# Side-chain replacements in a minibinder against a Tieghemiomyces parasiticus protein

The target was the ribosomal protein/NADH dehydrogenase domain-containing protein of Tieghemiomyces parasiticus.

Target sequence: MSLPLRVQKVVKNLITGPGAVALPKRVAEIAVQFPKKGGNITAKQFAETIVPRLQFSNPQVHFSVGRLGTGWDEGINVVFDDATQANIPVGDGNLEEVYKNFTEAVAEGPAPST

Starting binder sequence: MSEEELAKRAAKVVVEFRRMFDELSEEDQERFDGFAKPVLIPFPKEGAKLSPEERAEVEELIDFFAELAAQ

Co-folded model of the target and the binder:
Amino acid sequence: MSLPLRVQKVVKNLITGPGAVALPKRVAEIAVQFPKKGGNITAKQFAETIVPRLQFSNPQVHFSVGRLGTGWDEGINVVFDDATQANIPVGDGNLEEVYKNFTEAVAEGPAPST
Amino acid sequence: MSEEELAKRAAKVVVEFRRMFDELSEEDQERFDGFAKPVLIPFPKEGAKLSPEERAEVEELIDFFAELAAQ
């Protein structure tokens, strides 16, 4: 028996599009930190659209969202399995620019990629 | 992976996303109206707030996925 059509559409949405990629095994955690009120909404857009696809494709990675007071820098924070970190600032960038910077940062990491 | 296995994995993502939303402040929850809508309702028009019909649909889908994740 096939799944309900709406469920099939949700699955299709999670397996396609930006974020539907396997992350390098070195990636252990991704924390999205929103700006204070009135800031750029791109971090929100990243958390709403990219993170679910990453979660689907990368169930081993821990994801969190939050705001100031957690010790994280604003933007997208990536923690690697050696506890080093990268921060992808949102700034005035749009979602496409931030996602591109995110993919480059996880591919390179804080250590040499060789 | 079968459709059923994909749907169970999707259900865990939806449940986790709802938990992440529930942990946000009231201010952020208001800013993120329809937090899961790009995933749950494909092709929403722009960043508009959910209509009453869209909201009901989102909640029905979340409930369905929550039951599936509990299996």
């Amino acid at each position: 028996m096939s799944l309900p059509l709406r469920v099939q559409k949700v699955v299709k949405n999670l397996i396609t599009g930006p974020g539907a990629v396997a992350l390098p095994k070195r990636v252990a955690e991704i924390a999205v930190q929103f700006p204070k009120k009135g800031g750029n909404i791109t971090a929100k857009q990243f958390a709403e659209t990219i993170v679910p696809r990453l979660q689907f494709s990368n169930p081993q990675v821990h994801f969190s969202v939050g705001r100031l007071g957690t010790g994280w820098d604003e933007g997208i924070n990536v923690v690697f399995d050696d506890a080093t970190q990268a921060n992808i600032p949102v700034g005035d960038g749009n979602l496409e620019e931030v996602y591109k910077n995110f993919t480059e940062a996880v591919a390179e990491g804080p250590a040499p990629s060789t | 992976m079968s459709e059923e296995e994909l749907a169970k994995r999707a259900a865990k993502v939806v449940v986790e996303f709802r938990r992440m939303f529930d942990e946000l402040s009231e201010e952020d929850q208001e800013r993120f109206d329809g937090f899961a809508k790009p995933v749950l309702i494909p092709f929403p028009k722009e960043g508009a707030k959910l209509s009453p019909e869209e909201r009901a649909e989102v909640e029905e889908l979340i409930d369905f996925f929550a039951e599936l994740a509990a299996q």

All structures and binding effects described here were predicted by computation, and none was measured.

1. The first design made two replacements in the binder, R9V and F64M. R9, in helix 1, lay against target F56 and hydrogen-bonded to its backbone, while F64, in helix 3, touched target P4 and V7. The predicted effect was strongly negative, and the starting design was retained. The binder could not be placed reliably, so no new contacts could explain the result, although a valine side chain cannot supply arginine's hydrogen bond.

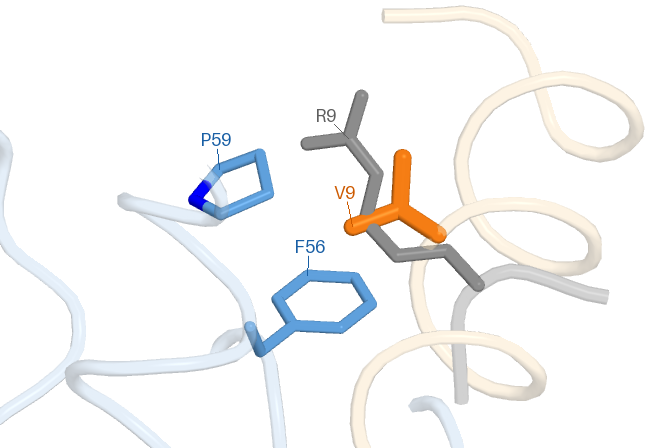
R9V near target F56 and P59, with the old side chain in gray, the new one in orange and target residues in blue. Here and below, any dashes link polar atoms that lie close in one sampled model; the discussion ignores those that don't recur across predictions.

2. D28Y and V39I both altered helix 2. D28 formed a salt bridge with target R67, and V39 touched target L14 and P52, with a backbone hydrogen bond to N13. The prediction was essentially unchanged, and neither was kept. Y28 met target F34, while I39 kept the hydrogen bond and touched target N13, P52 and R53. New packing may have offset the loss of the salt bridge and of a backbone hydrogen bond from binder P38.

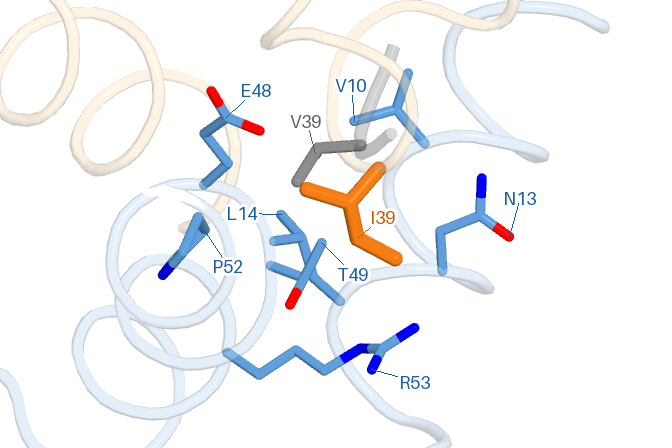
V39I among target N13, L14, P52 and R53.

3. E3K and E60D replaced two glutamates: E3 in helix 1 rested on target L3, and E60 in helix 3 paired with target R6. The calculation was indifferent to the pair, so the starting design remained. Neither new residue held a steady contact, but binder F43 reached target R6, which may have compensated.

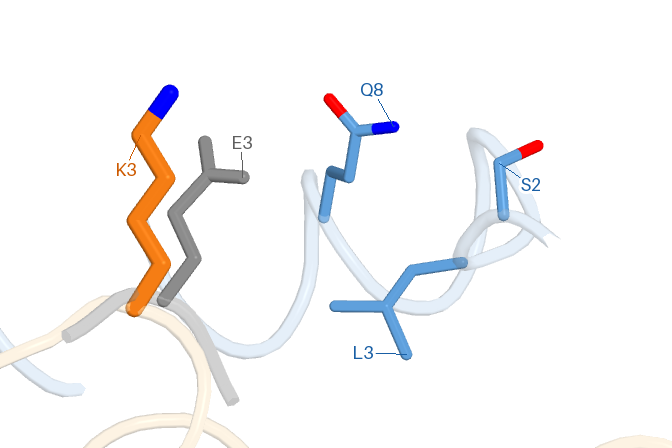
E3K near target S2, L3 and Q8.

4. This design combined L6Q, A7L and E16F in helix 1 with P38E in helix 2. L6 touched target V11 and F56, A7 touched target L3, and E16 grazed target Q55. P38 met target T49 and made a backbone hydrogen bond to N13. The predicted effect was positive, and all four were carried forward. F16 lay against target Q55 and F63, and E38 formed a salt bridge with target R53. Q6 kept leucine's partners, while L7 only brushed target V7 and V11. The aromatic packing and new charge pair were plausible sources of the gain, though neither was tested alone.

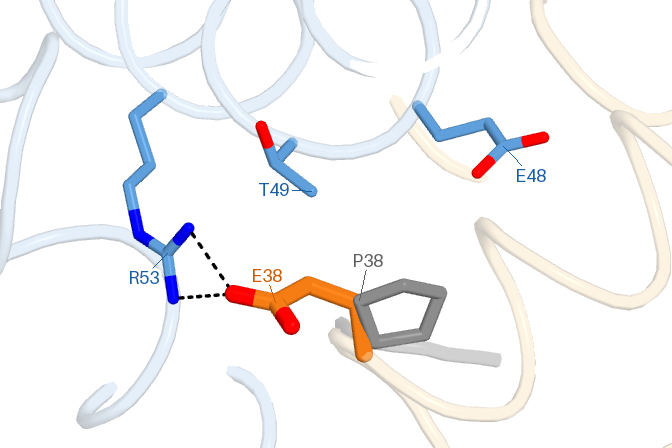
P38E beside target E48, T49 and R53.

5. F17R, G34A, V39N and F64Y came next. F17, in helix 1, covered target A47, V51 and P52; G34 grazed target E48; V39 touched target L14 and P52; and F64 touched target V7. The design was disfavored by the calculation and set aside. R17 hydrogen-bonded to the backbone of target E48 but left A47 and V51, and N39 kept only its backbone bond to target N13. Y64 still met target V7, and A34 had no stable partner. Polar side chains probably suited the nonpolar surface around target P52 poorly.

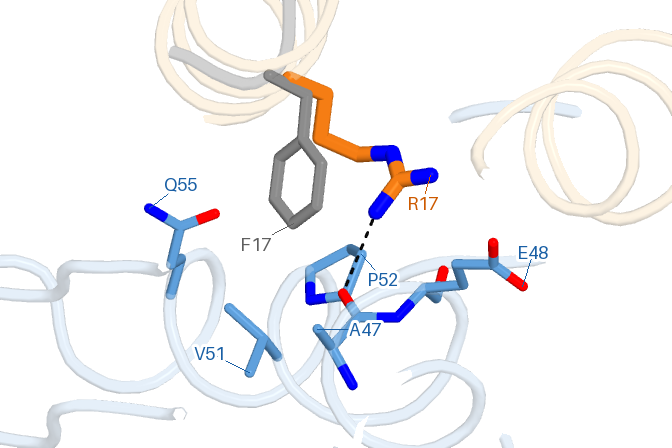
F17R with target A47, E48, V51 and P52.

6. Four replacements were made together: A10W, F16H, M20W and R31N. In helix 1, A10 touched target F56, F16 touched target Q55 and F63, and M20 touched target V65. In helix 2, R31 lay against target F34, K44 and E48. The calculation strongly disfavored the set, and it was dropped. W10 met target V7 and V10, H16 hydrogen-bonded to target Q55, W20 stayed on target V65, and N31 made only glancing contacts. The binder shifted, perhaps to accommodate tryptophan's bulk, and its F17 lost target A47, V51 and P52.

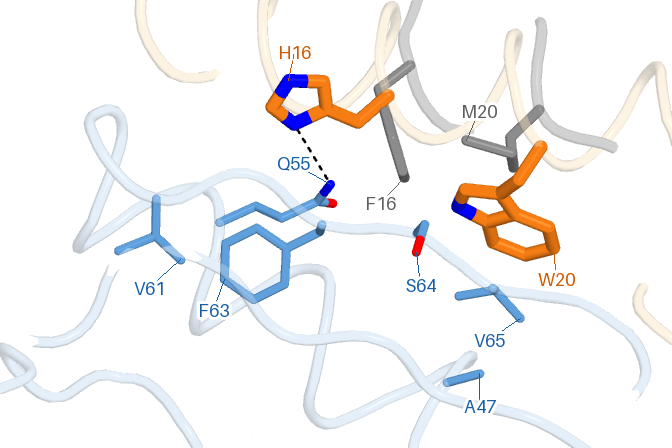
F16H and M20W near target Q55, F63 and V65.

7. F17R was paired with D28Q, replacing the ring over target A47, V51 and P52 and the carboxylate that bridged to target R67. The predicted effect was negative, leaving design 4 as the best design so far. R17 hydrogen-bonded to the backbone of target A47, and Q28 only skimmed target G66 and R67. The hydrogen bond apparently could not repay the lost nonpolar packing and salt bridge.

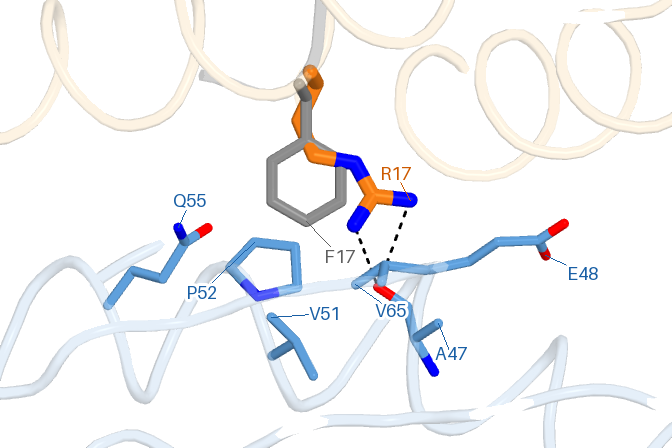
F17R facing target A47, V51, P52 and Q55.

8. R31M and V39I were introduced in helix 2. R31 touched target F34, K44 and E48, with its positive charge close to that of K44, and V39 sat on target L14 and P52. This design was favored by the calculation and became the best design so far. Both new residues kept their predecessors' partners. Methionine probably preserved the packing while removing charge repulsion, and the larger isoleucine may have filled its site better, but their contributions were not separated.

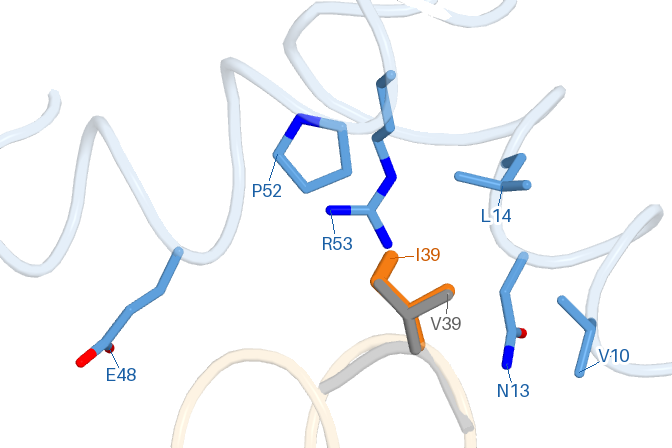
V39I with target V10, N13, L14 and P52.

9. D28E was combined with E57M, E60H and F64A in helix 3. D28 bridged to target K44 and R67, and E57 made a backbone hydrogen bond to target R6. E60 paired with that arginine and touched target L3, while F64 touched target V7. A strongly negative predicted effect ruled the set out. E28 touched target F34 and K44 without forming salt bridges, and the three new helix 3 residues had no steady target contact. Losing charge pairs and packing in two regions at once was the likely cost.

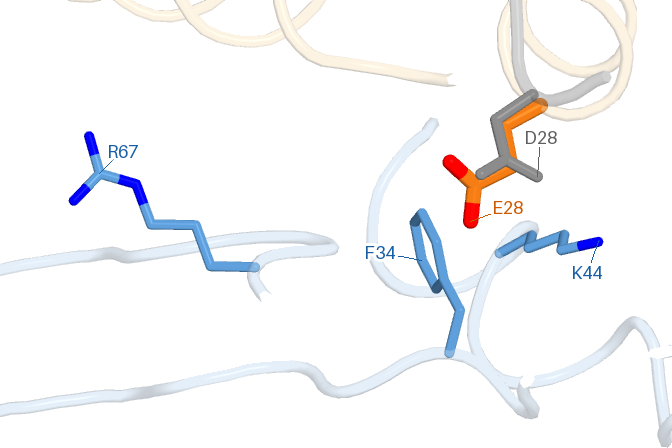
D28E near target F34, K44 and R67.

10. I39A and E60D shortened two side chains. I39 lay on target L14 and P52, with a backbone hydrogen bond to N13, and E60 reached target L3 and R6. The calculation disfavored the pair, and design 8 stood. A39 only grazed target E48, and D60 lost the salt bridge. Because E60D had been tolerated in design 3, the missing bulk at position 39 was the likelier cause.

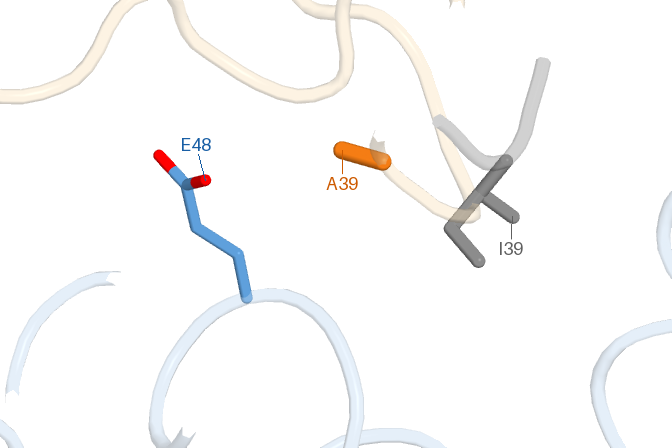
I39A near target E48, with the old binder laid onto the new pose.

11. V14I, F32Y, I62F and L68V were spread over all three helices, at positions with no steady target contact. The predicted effect was positive, making this the best design so far. I14 brushed target V10, and the other three still had no stable partner. Elsewhere, binder E27 gained packing against target R67, D28 gained packing against target K44, and E30 formed a salt bridge with that lysine. The replacements may have adjusted how the helices sat together, since their own contacts did not explain the gain.

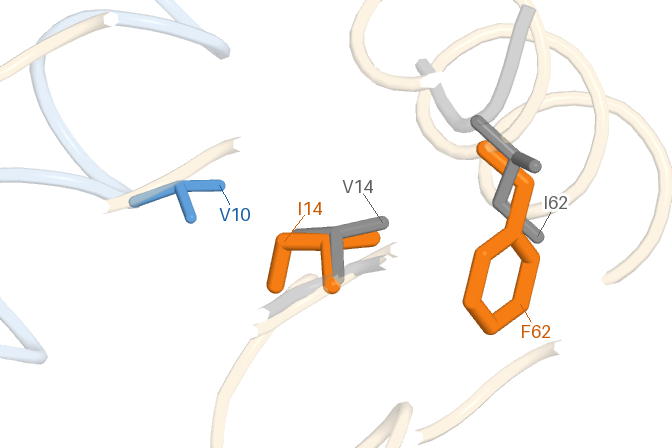
V14I and I62F, shown with target V10.

12. The next design carried V13P, F16L, L40I and L61I. V13 touched target P52, Q55 and F56; F16 touched target Q55 and F63; L40 touched target V10; and L61 touched target R6, V7 and V10. It was strongly disfavored by the calculation and discarded. P13 exchanged target F56 for L14, L16 made only faint contact, and I61 lost target V10, which I40 retained. Proline lacks the backbone NH that a helix uses, so it may have distorted helix 1, consistent with binder Q6 also leaving target F56.

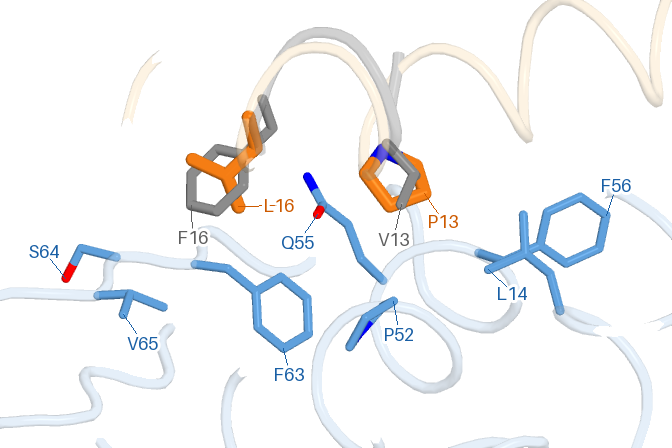
V13P and F16L near target P52, Q55, F56 and F63.

13. R9Y and D28L each removed a charge. R9 lay against target F56 and P59 and hydrogen-bonded to the F56 backbone, while D28 bridged to target K44 and R67. The predicted effect was strongly negative, and neither was kept. Y9 preserved the packing but bonded to the backbone of target Q55 instead, and L28 touched target F34 and R67. Leucine could not balance the nearby positive charges, and the moved hydrogen bond may have added to the cost.

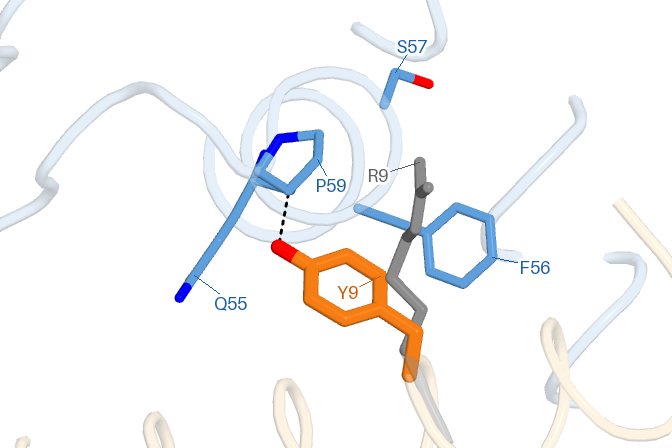
R9Y beside target Q55, F56, S57 and P59.

14. A10V, F35L, E57W and F64Y were tried together. A10 touched target F56, F35 in helix 2 touched target P52, E57 made its backbone bond to target R6, and F64 touched target V7. The calculation strongly disfavored this design, and design 11 stood. Each new residue still touched the old partner, although W57 lost the hydrogen bond. Binder Q6, F17 and D28 all lost some packing, suggesting that the new shapes disturbed the wider fit.

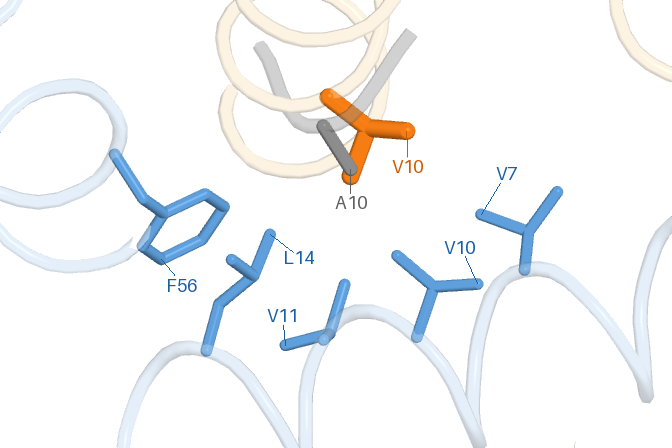
A10V among target V7, V10, V11, L14 and F56.

15. Another design joined L7I, M20Q, F35I and E57Q. L7 grazed target V7, M20 rested on target V65, F35 rested on target P52, and E57 bonded to target R6. The predicted effect was strongly negative, so none was retained. I7 settled against target V7, Q20 hydrogen-bonded to the backbone of target V65, I35 moved to target E48, and Q57 kept the backbone bond. Reduced nonpolar contact with target P52 and V65 probably outweighed the additions.

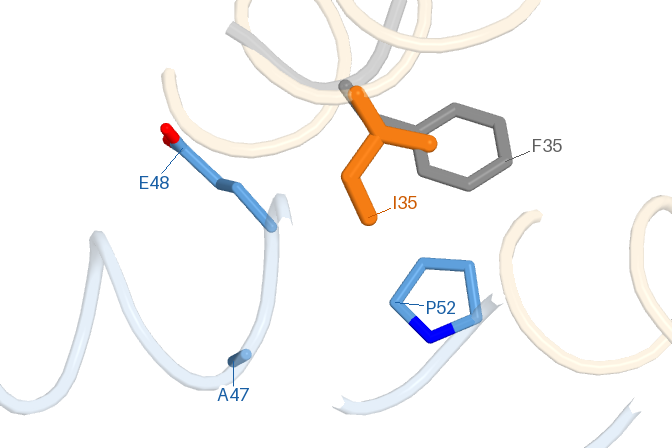
F35I near target A47, E48 and P52.

16. F17S and E27N replaced the ring covering target A47, V51 and P52 and a glutamate paired with target R67. The pair was strongly disfavored by the calculation and dropped. S17 scarcely reached target P52 and Q55, N27 had no steady partner, and binder D28 lost its salt bridge to target K44. As with arginine, a polar residue at position 17 seemed a poor substitute for phenylalanine, although lost charge pairs may also have counted.

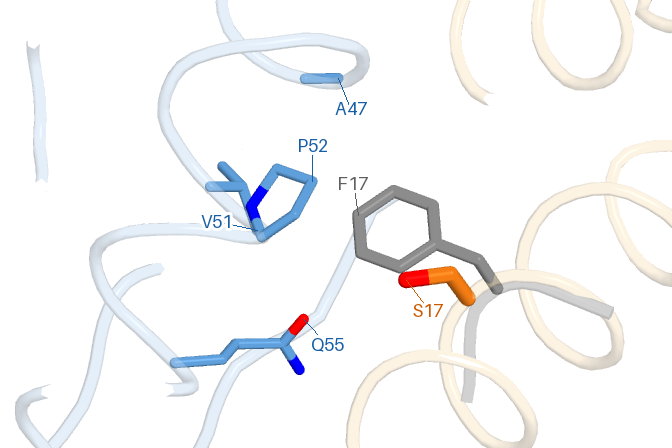
F17S with target A47, V51, P52 and Q55.

17. R9V was combined with E27A. R9 touched target F56 and P59 and bonded to the F56 backbone, and E27 bridged to target R67. The predicted effect was negative, and the best design so far was unchanged. V9 touched only target F56, without a hydrogen bond, and A27 made no lasting contact. Both sites probably benefited from a long side chain with a polar tip.

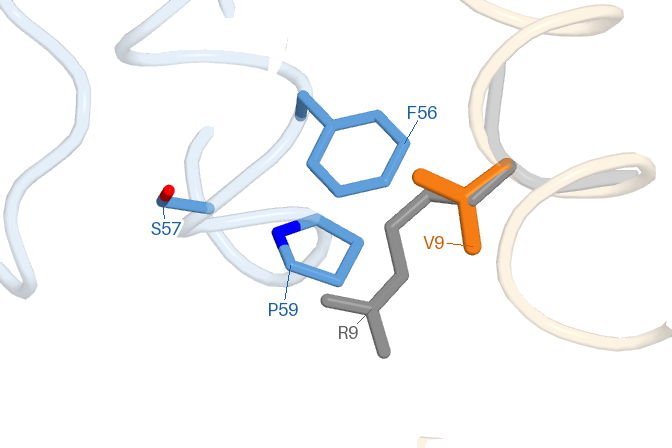
R9V beside target F56, S57 and P59.

18. R9N, A10Y, M20I and F43H followed. R9 and A10 both met target F56, M20 touched target V65, and the loop residue F43 grazed target M1. The calculation strongly disfavored the combination, which was not kept. N9 preserved arginine's contacts, and Y10 spread across target V7, V10, L14 and F56, but I20 and H43 made little or no contact. Binder F17 lost target A47 and V51. As in design 6, a large ring at position 10 may have displaced helix 1.

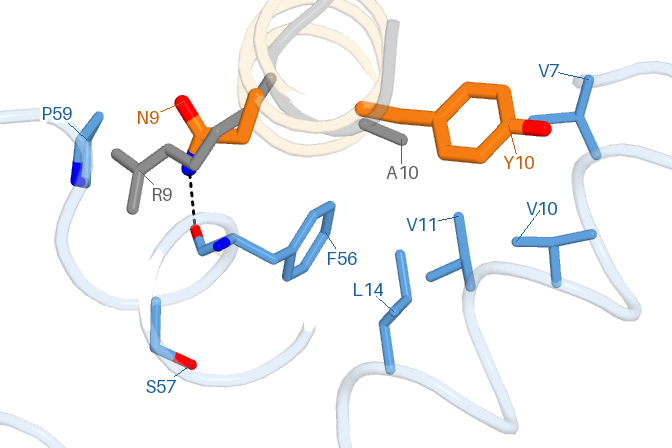
A10Y and R9N near target V7, V10, L14, F56 and P59.

19. M31R and E57K introduced two positive charges. M31 lay against target F34, K44 and E48, and E57 made a backbone hydrogen bond to target R6. The predicted effect was strongly negative, and both were rejected. R31 only brushed target K44 and E48, K57 kept the backbone bond, and binder E27 lost its salt bridge to target R67. Repulsion was a plausible cause, since both new charges sat near basic target residues.

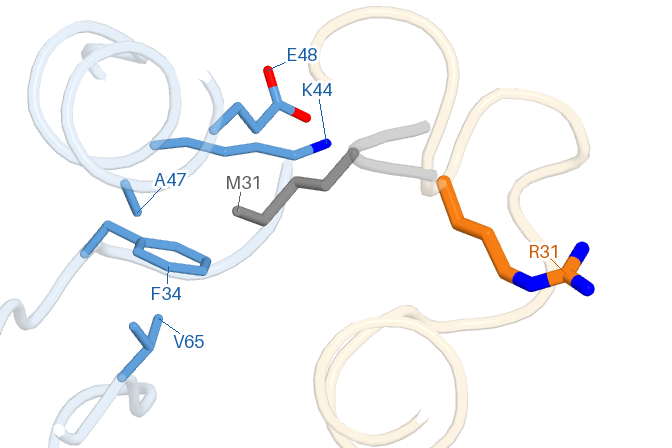
M31R among target F34, K44 and E48.

Design 11 was the best overall and was strongly favored over the starting design by the calculation, with a confidently predicted interface. It carried L6Q, A7L, E16F and P38E from design 4, R31M and V39I from design 8, and its own V14I, F32Y, I62F and L68V.

Final binder sequence: MSEEEQLKRAAKVIVFFRRMFDELSEEDQEMYDGFAKEILIPFPKEGAKLSPEERAEVEELFDFFAEVAAQ

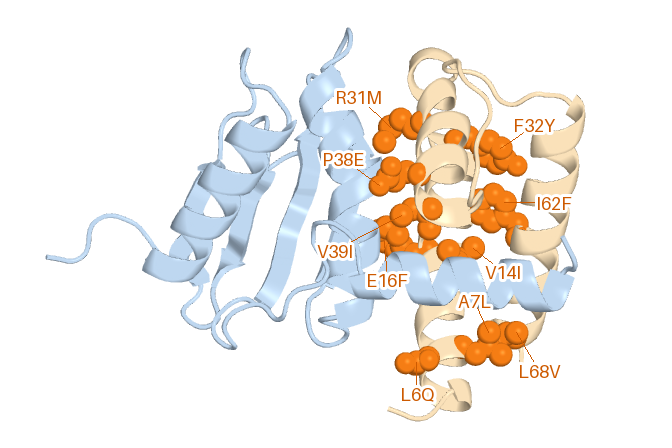
The whole final complex, with the target in pale blue, the binder in pale orange and side chains that differ from the start as orange spheres.

The predictions favored a binder with a nonpolar center and acidic edges, although replacements always came in groups, so each positional preference was an inference. In helix 1, they favored phenylalanine at 17 over target A47, V51 and P52, phenylalanine at 16 against target Q55 and F63, and methionine at 20 on target V65. Around target F56, they favored a small residue at 10, valine at 13 and a hydrogen-bonding arginine at 9. In helix 2, uncharged M31 suited the site beside target K44, and F35 and I39 covered target P52. Binder L40, L61, F64 and F65 supplied nonpolar contact around target V7 and V10.

At the edges, the favored design placed E27, D28 and E30 by target K44 and R67, E38 by target R53, and E60 by target R6. The salt bridges at 28 and 60 could be lost without a net penalty in some combinations, so charge pairing appeared helpful but sometimes replaceable. The predictions favored avoiding polar residues at 17, added bulk at 10, proline within helix 1, small or polar residues at 39, smaller aliphatic residues in place of F35, and positive charges near target K44 and R6.